The target was a YpoC family protein.

Target sequence: MQLTIREGFKISPFYESDTVEIKAEQSYGERLRSVCFYYDITKECYPWKEPEAYLPPLFSVWKEAEKELMPLFRSRKTMQVTSNMIRMTALCIDALFWMNKKELIELNDLATQTDSLALKPANIKERLMFILTKPNSYHSFTQLRMLMQEIEKCYARSKLIQRK

Starting binder: DLSFDEIEEYADDLMDDAEEFLEFVKEDDDDDIDDDDIKEELEEMEAFDVLLLVKMFEEYDDGDEELEKKFKELLEKFENKYAKLYEKFE

This is the structural model for those sequences.
């Protein structure tokens, strides 16, 4: 089926065309793995309103992707990693926004948007920009791994505070 | 809130990743990889890592001279560890 990419999400390296072909039916995890910003674009559901339901499975999707990417970087098949790195960076950005209970409406000026978030890793704008500029670099993979760990730790800490 | 211990942990994580990079390139007995290309990658990693550490400390730094001294010592140790990685190409 075709997904229409509205102007706010038609930003390189994520989307350059007005439409993309996607599979008609996919699970939540399959959408996260294959379609950058699917829920932010379609609003099929609202993960930013219920991060407790959507973030734990998102972190599991990342851990599966990490296991697939590691051997590709290890064998230096770096031309094969770019698409997955871009999709996982989109997943990271979604996790960051949804952890803050904030909707990602558009990708314009993402650096400023991420810097405005209450819960965020240090140097978020520099690290995300580095990854998006050099997505097939081993150092970008390292940074993405560190970001996902920091976001998951920050989210776990925020849940403990809420329980009190 | 950022603490100095978090800056130290961040530096340790960055160094672990640099060491892991070298292990990746050494595990493959592939003669196609030029030592000069590996060294250039390490130099780019160090430059970015140092930038991140400096920016992280600048967000934490409130002008305390003892903290600035501790950060200078941290950065020197970090750069010395990178220097040891470069010795593998001399």
């Amino acid at each position: 089926m075709q997904l229409t990419i509205r102007e706010g999400f038609k930003i390189s390296p994520f989307y350059e065309s007005d439409t993309v072909e996607i599979k008609a039916e996919q699970s939540y995890g399959e959408r996260l793995r294959s379609v950058c910003f699917y829920y932010d674009i379609t609003k099929e559901c609202y993960p930013w309103k219920e991060p407790e339901a959507y973030l734990p499975p998102l972190f599991s999707v990342w851990k599966e992707a990490e296991k697939e990417l590691m051997p590709l970087f290890r064998s230096r098949k770096t031309m094969q990693v770019t698409s997955n790195m871009i999709r996982m960076t989109a997943l990271c950005i979604d996790a960051l926004f949804w952890m803050n209970k904030k909707e990602l409406i558009e990708l314009n000026d993402l650096a400023t948007q991420t810097d405005s978030l209450a819960l965020k890793p240090a140097n978020i704008k520099e690290r995300l920009m580095f990854i998006l500029t050099k997505p097939n670099s081993y150092h970008s993979f390292t940074q993405l791994r560190m970001l996902m760990q920091e976001i998951e730790k920050c989210y776990a800490r925020s849940k403990l505070i809420q329980r009190k | 809130d950022l603490s100095f211990d978090e800056i130290e942990e961040y530096a340790d994580d960055l160094m672990d990743d640099a060491e892991e990079f070298l292990e990746f390139v050494k595990e493959d007995d592939d003669d196609d990889i030029d030592d000069d290309d590996i060294k250039e990658e390490l130099e780019e990693m160090e430059a970015f890592d140092v930038l991140l550490l400096v920016k992280m400390f600048e967000e934490y730094d409130d002008g305390d001279e003892e903290l600035e001294k501790k950060f200078k010592e941290l950065l020197e140790k970090f750069e010395n560890k990178y220097a040891k990685l470069y010795e593998k190409f001399e």

All structures and binding changes here were predicted by a computational model, and none was measured.

The first mutant, Y10S, was compared with the starting binder, the initial working design, and predicted binding strongly favored the working design. The binder's Y10, in helix 1, had lain against the target's R127 and hydrogen-bonded to it. Serine keeps a hydroxyl but loses the ring and its reach, which probably mattered beside a long arginine. The mutant could not be placed reliably on the target, so its own contacts were unknown.

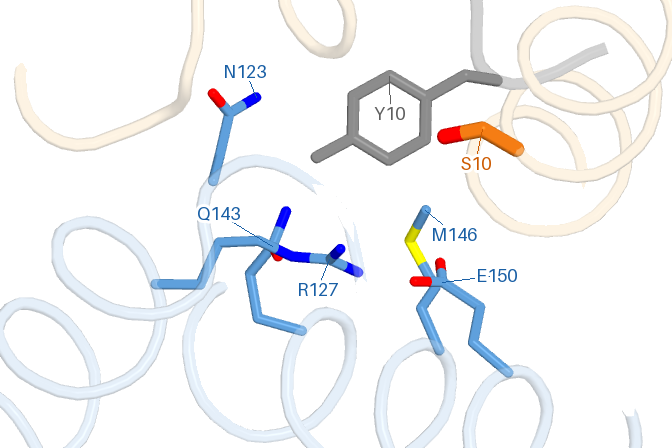
Y10S overlaid on the earlier pose near target N123, R127 and M146, with the old side chain gray, the new one orange and target residues blue. Only one of the repeated predictions is pictured each time, with dashes for its possible hydrogen bonds; the description keeps to bonds found in a majority of the models.

With F24Y, predicted affinity held about level. The helix 1 phenylalanine had nestled against target M70, R74 and Y138, and tyrosine kept these contacts while adding a hydrogen bond to R74. However, the binder's E27 lost its salt bridge to the same arginine, so one polar interaction may simply have replaced another. The edit was not kept.

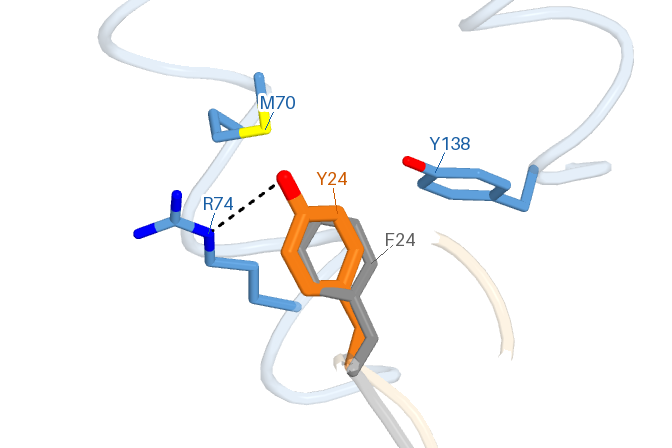
F24Y beside target M70, R74 and Y138.

A mutant combining F24Y, E41D and K55A was set against the working design, and its predicted binding was inferior. In helix 2, E41 had only grazed target S137, while K55 had rested on target E126 and formed a salt bridge with it. No dependable pose emerged. Since F24Y alone had been neutral, suspicion fell on the shortened acid or the missing lysine, but their effects could not be separated.

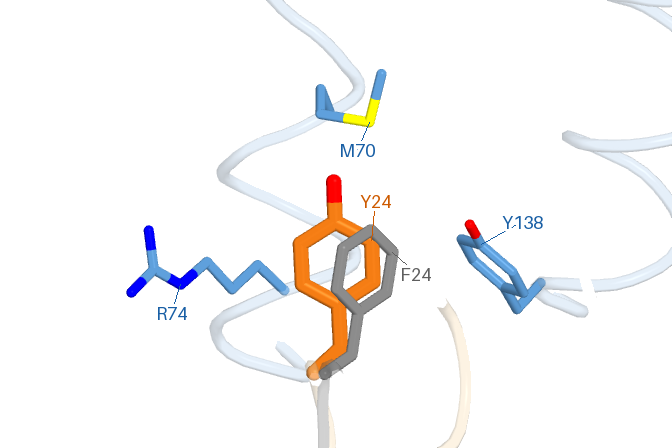
The F24Y edit of the combined mutant, with target M70, R74 and Y138.

After D17Y, F48V and D49Y together, predicted affinity was much lower. The binder's D17, in helix 1, had touched target T142. In helix 2, F48 had spread across target F130, H139 and Q143, and D49 had hydrogen-bonded to H139. Valine covers less surface than phenylalanine, and tyrosines need far more room than aspartates. Any of these edits could have hurt, and the mutant's placement was too uncertain to say which.

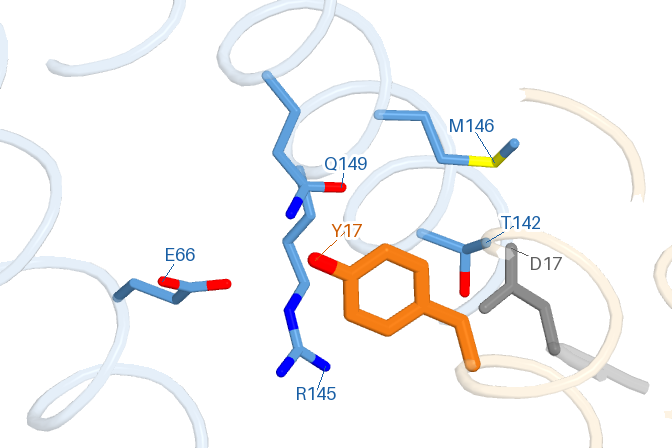
D17Y among target E66, T142, R145, M146 and Q149.

For E59L against the working design, the predicted advantage went to the working design. This helix 2 glutamate had no stable contact with the target, and the leucine mutant gave no trustworthy pose, so contacts did not explain the loss.

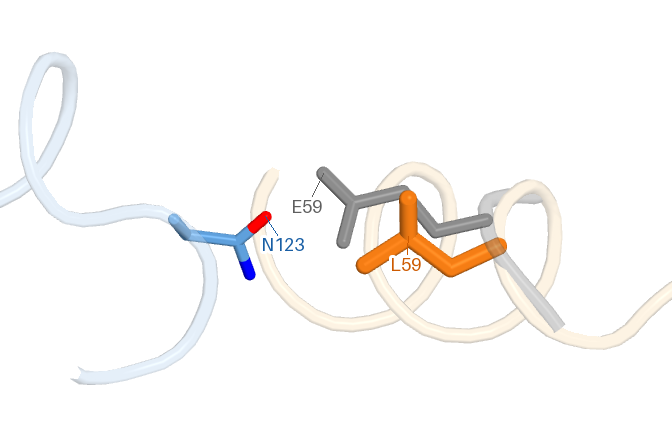
E59L near target N123.

As a result of L14K, E27M and M45L, computed affinity decreased, and the binding geometry became uncertain. The binder's L14, in helix 1, had made a nonpolar contact with target M146, a setting that would poorly suit a charged lysine. E27, in a loop, had paired with target R74, and methionine has no charge to offer. M45, in helix 2, had leaned on target H139, where branched leucine might fit differently. No single edit could be blamed.

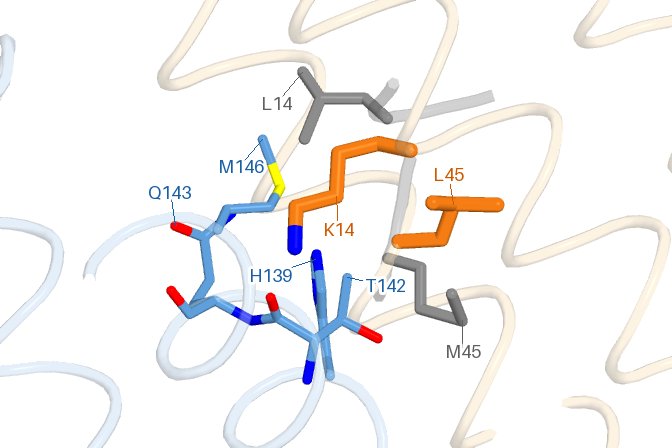
L14K and M45L overlaid on the earlier pose, with target H139, T142, Q143 and M146.

The E41V mutant was predicted to bind far more weakly than the working design, and no reliable complex was found. The glutamate's glancing contact with target S137 did not account for so large a drop. Valine removes a charge and is less comfortable in a helix, and either might have contributed.

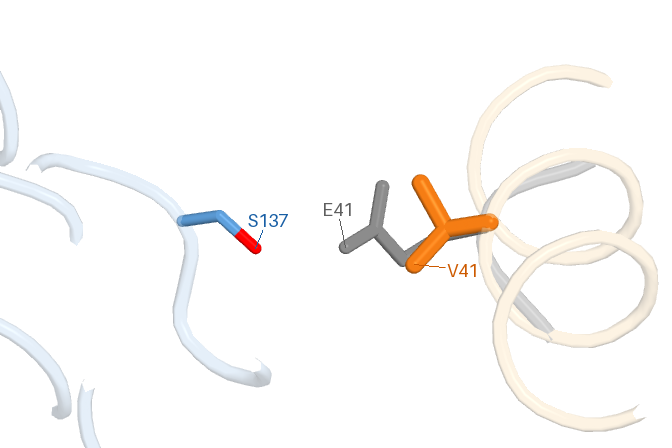
E41V overlaid on the earlier pose beside target S137.

After L52Y, predicted affinity was lower. The binder's L52, in helix 2, had fitted against target N123 and R127, with its backbone hydrogen-bonded to N123. The mutant's pose was unresolved, but a larger, rigid ring could have crowded a spot where the chains approached closely.

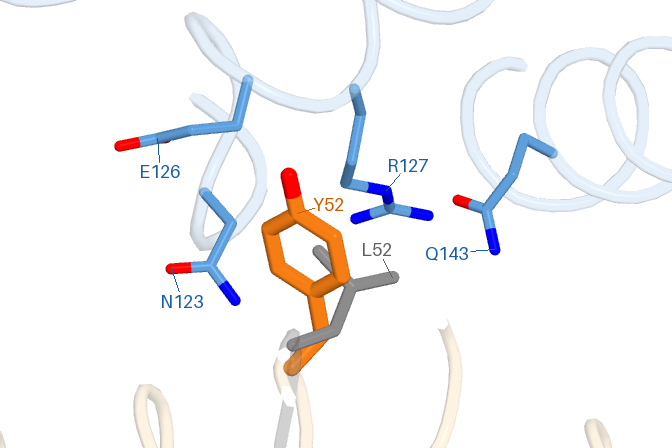
L52Y among target N123, E126, R127 and Q143.

L52E tested the same position, and the predicted advantage lay heavily with the working design. Glutamate might seem a natural partner for target R127, but it gave up leucine's nonpolar surface and brought a negative charge near target E126. Again no pose could be trusted. Together, these two mutants suggested a preference for a medium-sized hydrophobic side chain.

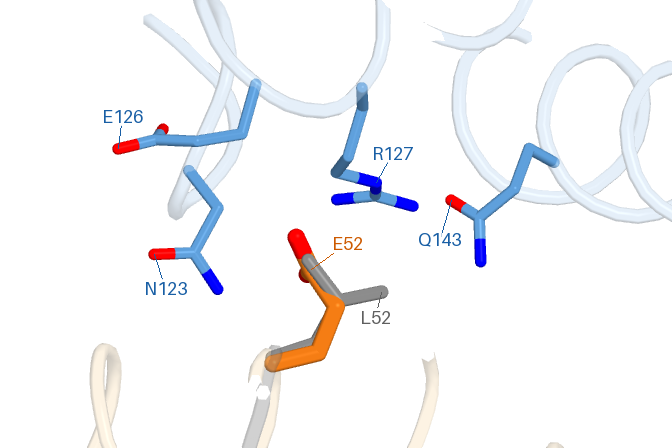
L52E overlaid on the earlier pose, with target N123, E126, R127 and Q143.

With E27Y, modelled affinity decreased and the binder's placement was uncertain. Like methionine earlier, tyrosine could not supply this loop residue's salt bridge to target R74. That was a plausible cause, although F24Y had lost the bridge without penalty while giving the arginine another polar partner.

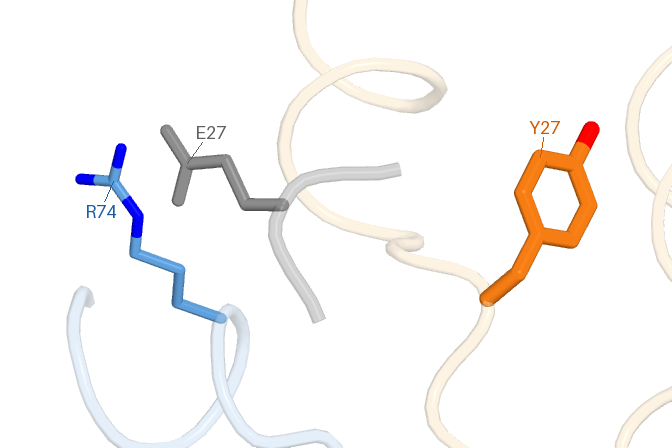
E27Y overlaid on the earlier pose beside target R74.

The F21G mutant was practically indistinguishable from the working design in predicted binding. The binder's F21, in helix 1, had rested on target Y138, whereas glycine made no lasting contact. This aromatic pairing apparently contributed little, but removing it gained nothing, and F21 stayed.

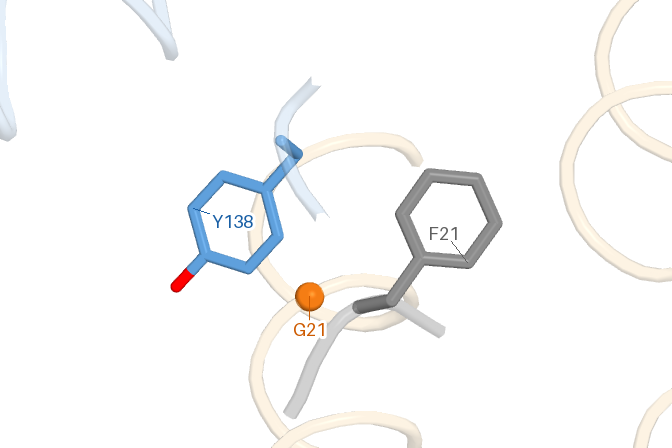
F21G beside target Y138.

After F21E, predicted affinity was again about the same. Glutamate still lay against target Y138, while the binder's F48 lost its contact with target H139. Position 21 thus seemed tolerant of very different side chains. The working design remained the starting sequence.

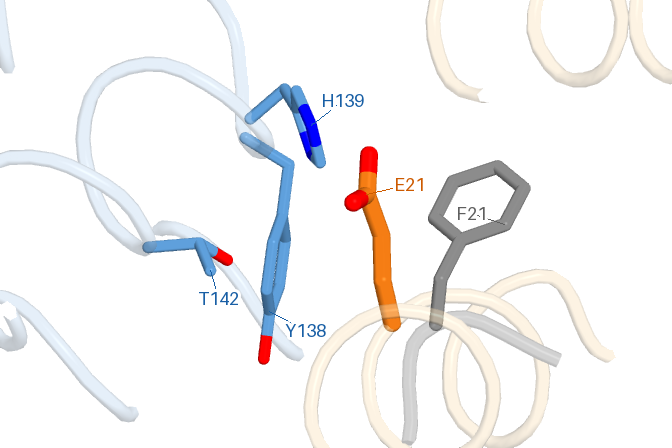
F21E with target Y138, H139 and T142.

For D17N against the working design, the predicted advantage went to the mutant. Both aspartate and asparagine touched target T142, so no new contact at this position explained the gain. The edit preserved size while removing a charge, and a neutral amide is generally cheaper to shield from water at an interface. D17N was carried forward.

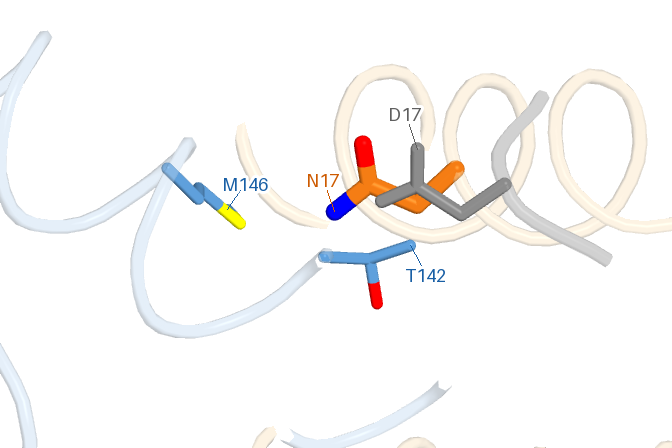
D17N beside target T142 and M146.

When S3V, Y10F and G63R were added to that design, predicted affinity increased. Binder positions 3, in helix 1, and 63, in a loop, had no consistent target contact before or after. In the D17N design, Y10 had hydrogen-bonded to target N123 and touched M146; F10 gave up the hydrogen bond and lay against both R127 and M146. Elsewhere, the binder's E41 traded a hydrogen bond to target S137 for a salt bridge to R76, and F24 lost contact with target F73.

Read alongside Y10S, this suggested that the ring mattered more than the hydroxyl, although the gain could not be assigned to any one edit. All three entered the working design.

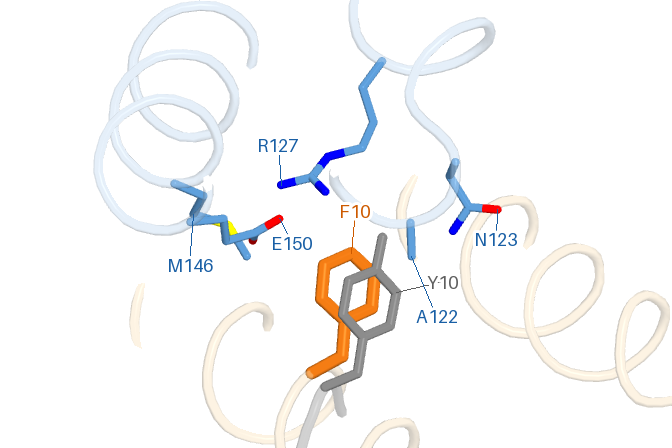
Y10F among target A122, N123, R127, M146 and E150.

The A18G mutant was set against this working design, and its predicted binding was superior. Neither residue at this helix 1 position steadily touched the target, yet the interface shifted. The binder's F24 regained target F73, and D49 gained a hydrogen bond to target Q143, while F10 left target M146 and E20 lost its salt bridge to target R145. Glycine usually destabilizes a helix, but here the missing methyl may have let the binder settle differently. A18G was kept.

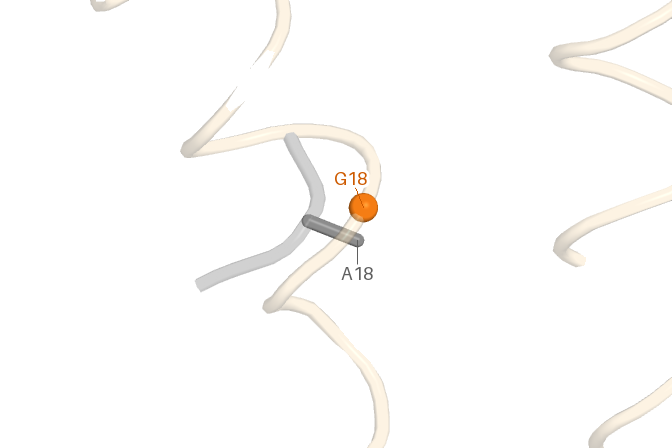
A18G, with no target residue close enough to be drawn.

After E41M, predicted affinity was lower. The binder's E41 now only brushed target Y138, and methionine made no stable contact, although F10 recovered its contact with target M146. The contacts did not explain the loss. As methionine is comfortable in helices, the missing charge was a likelier common factor with E41V than helix strain. E41 was retained.

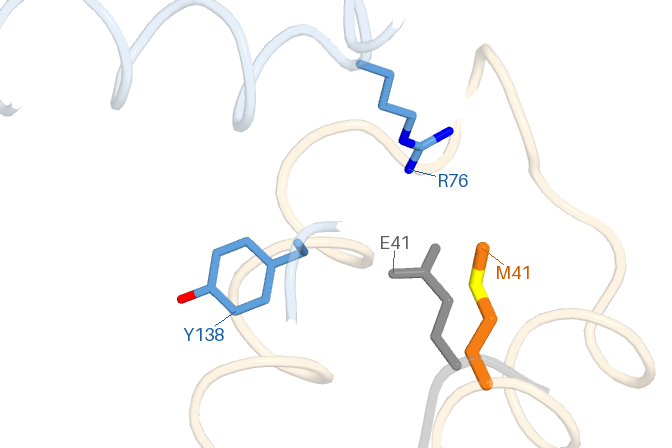
E41M near target R76 and Y138.

The best design overall therefore carried S3V, Y10F, D17N, A18G and G63R. It was predicted to bind far better than the starting binder, and its interface was modelled with confidence.

Final binder: DLVFDEIEEFADDLMDNGEEFLEFVKEDDDDDIDDDDIKEELEEMEAFDVLLLVKMFEEYDDRDEELEKKFKELLEKFENKYAKLYEKFE

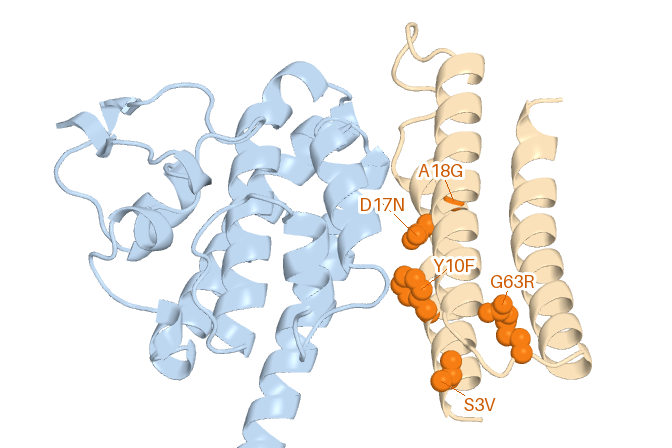
The final complex, with the target pale blue, the binder pale orange and side chains that differ from the start shown as orange spheres.

For this target, the predictions favored a largely hydrophobic face built from two helices. Helix 1 offered an aromatic ring at position 10 for target R127, L14 for M146, and another ring at position 24 for M70, F73, R74 and Y138. They also favored a neutral amide at position 17, which ended up against target H139, and glycine at 18, while position 21 was permissive.

In helix 2, the favored design placed F48 across target R127, F130, H139 and Q143, with M45 on H139, L52 on N123 and R127, K55 on E126, and M56 on A122. Polar support came from E44 pairing with target K134 and D49 hydrogen-bonding to H139 and Q143. Of these positions, only 52 was tested alone, and it preferred leucine.

The predictions argued against a small side chain at position 10, a bulky aromatic or an acid at 52, and hydrophobic replacements for the glutamates at 27, 41 and 59, even where those made little direct contact.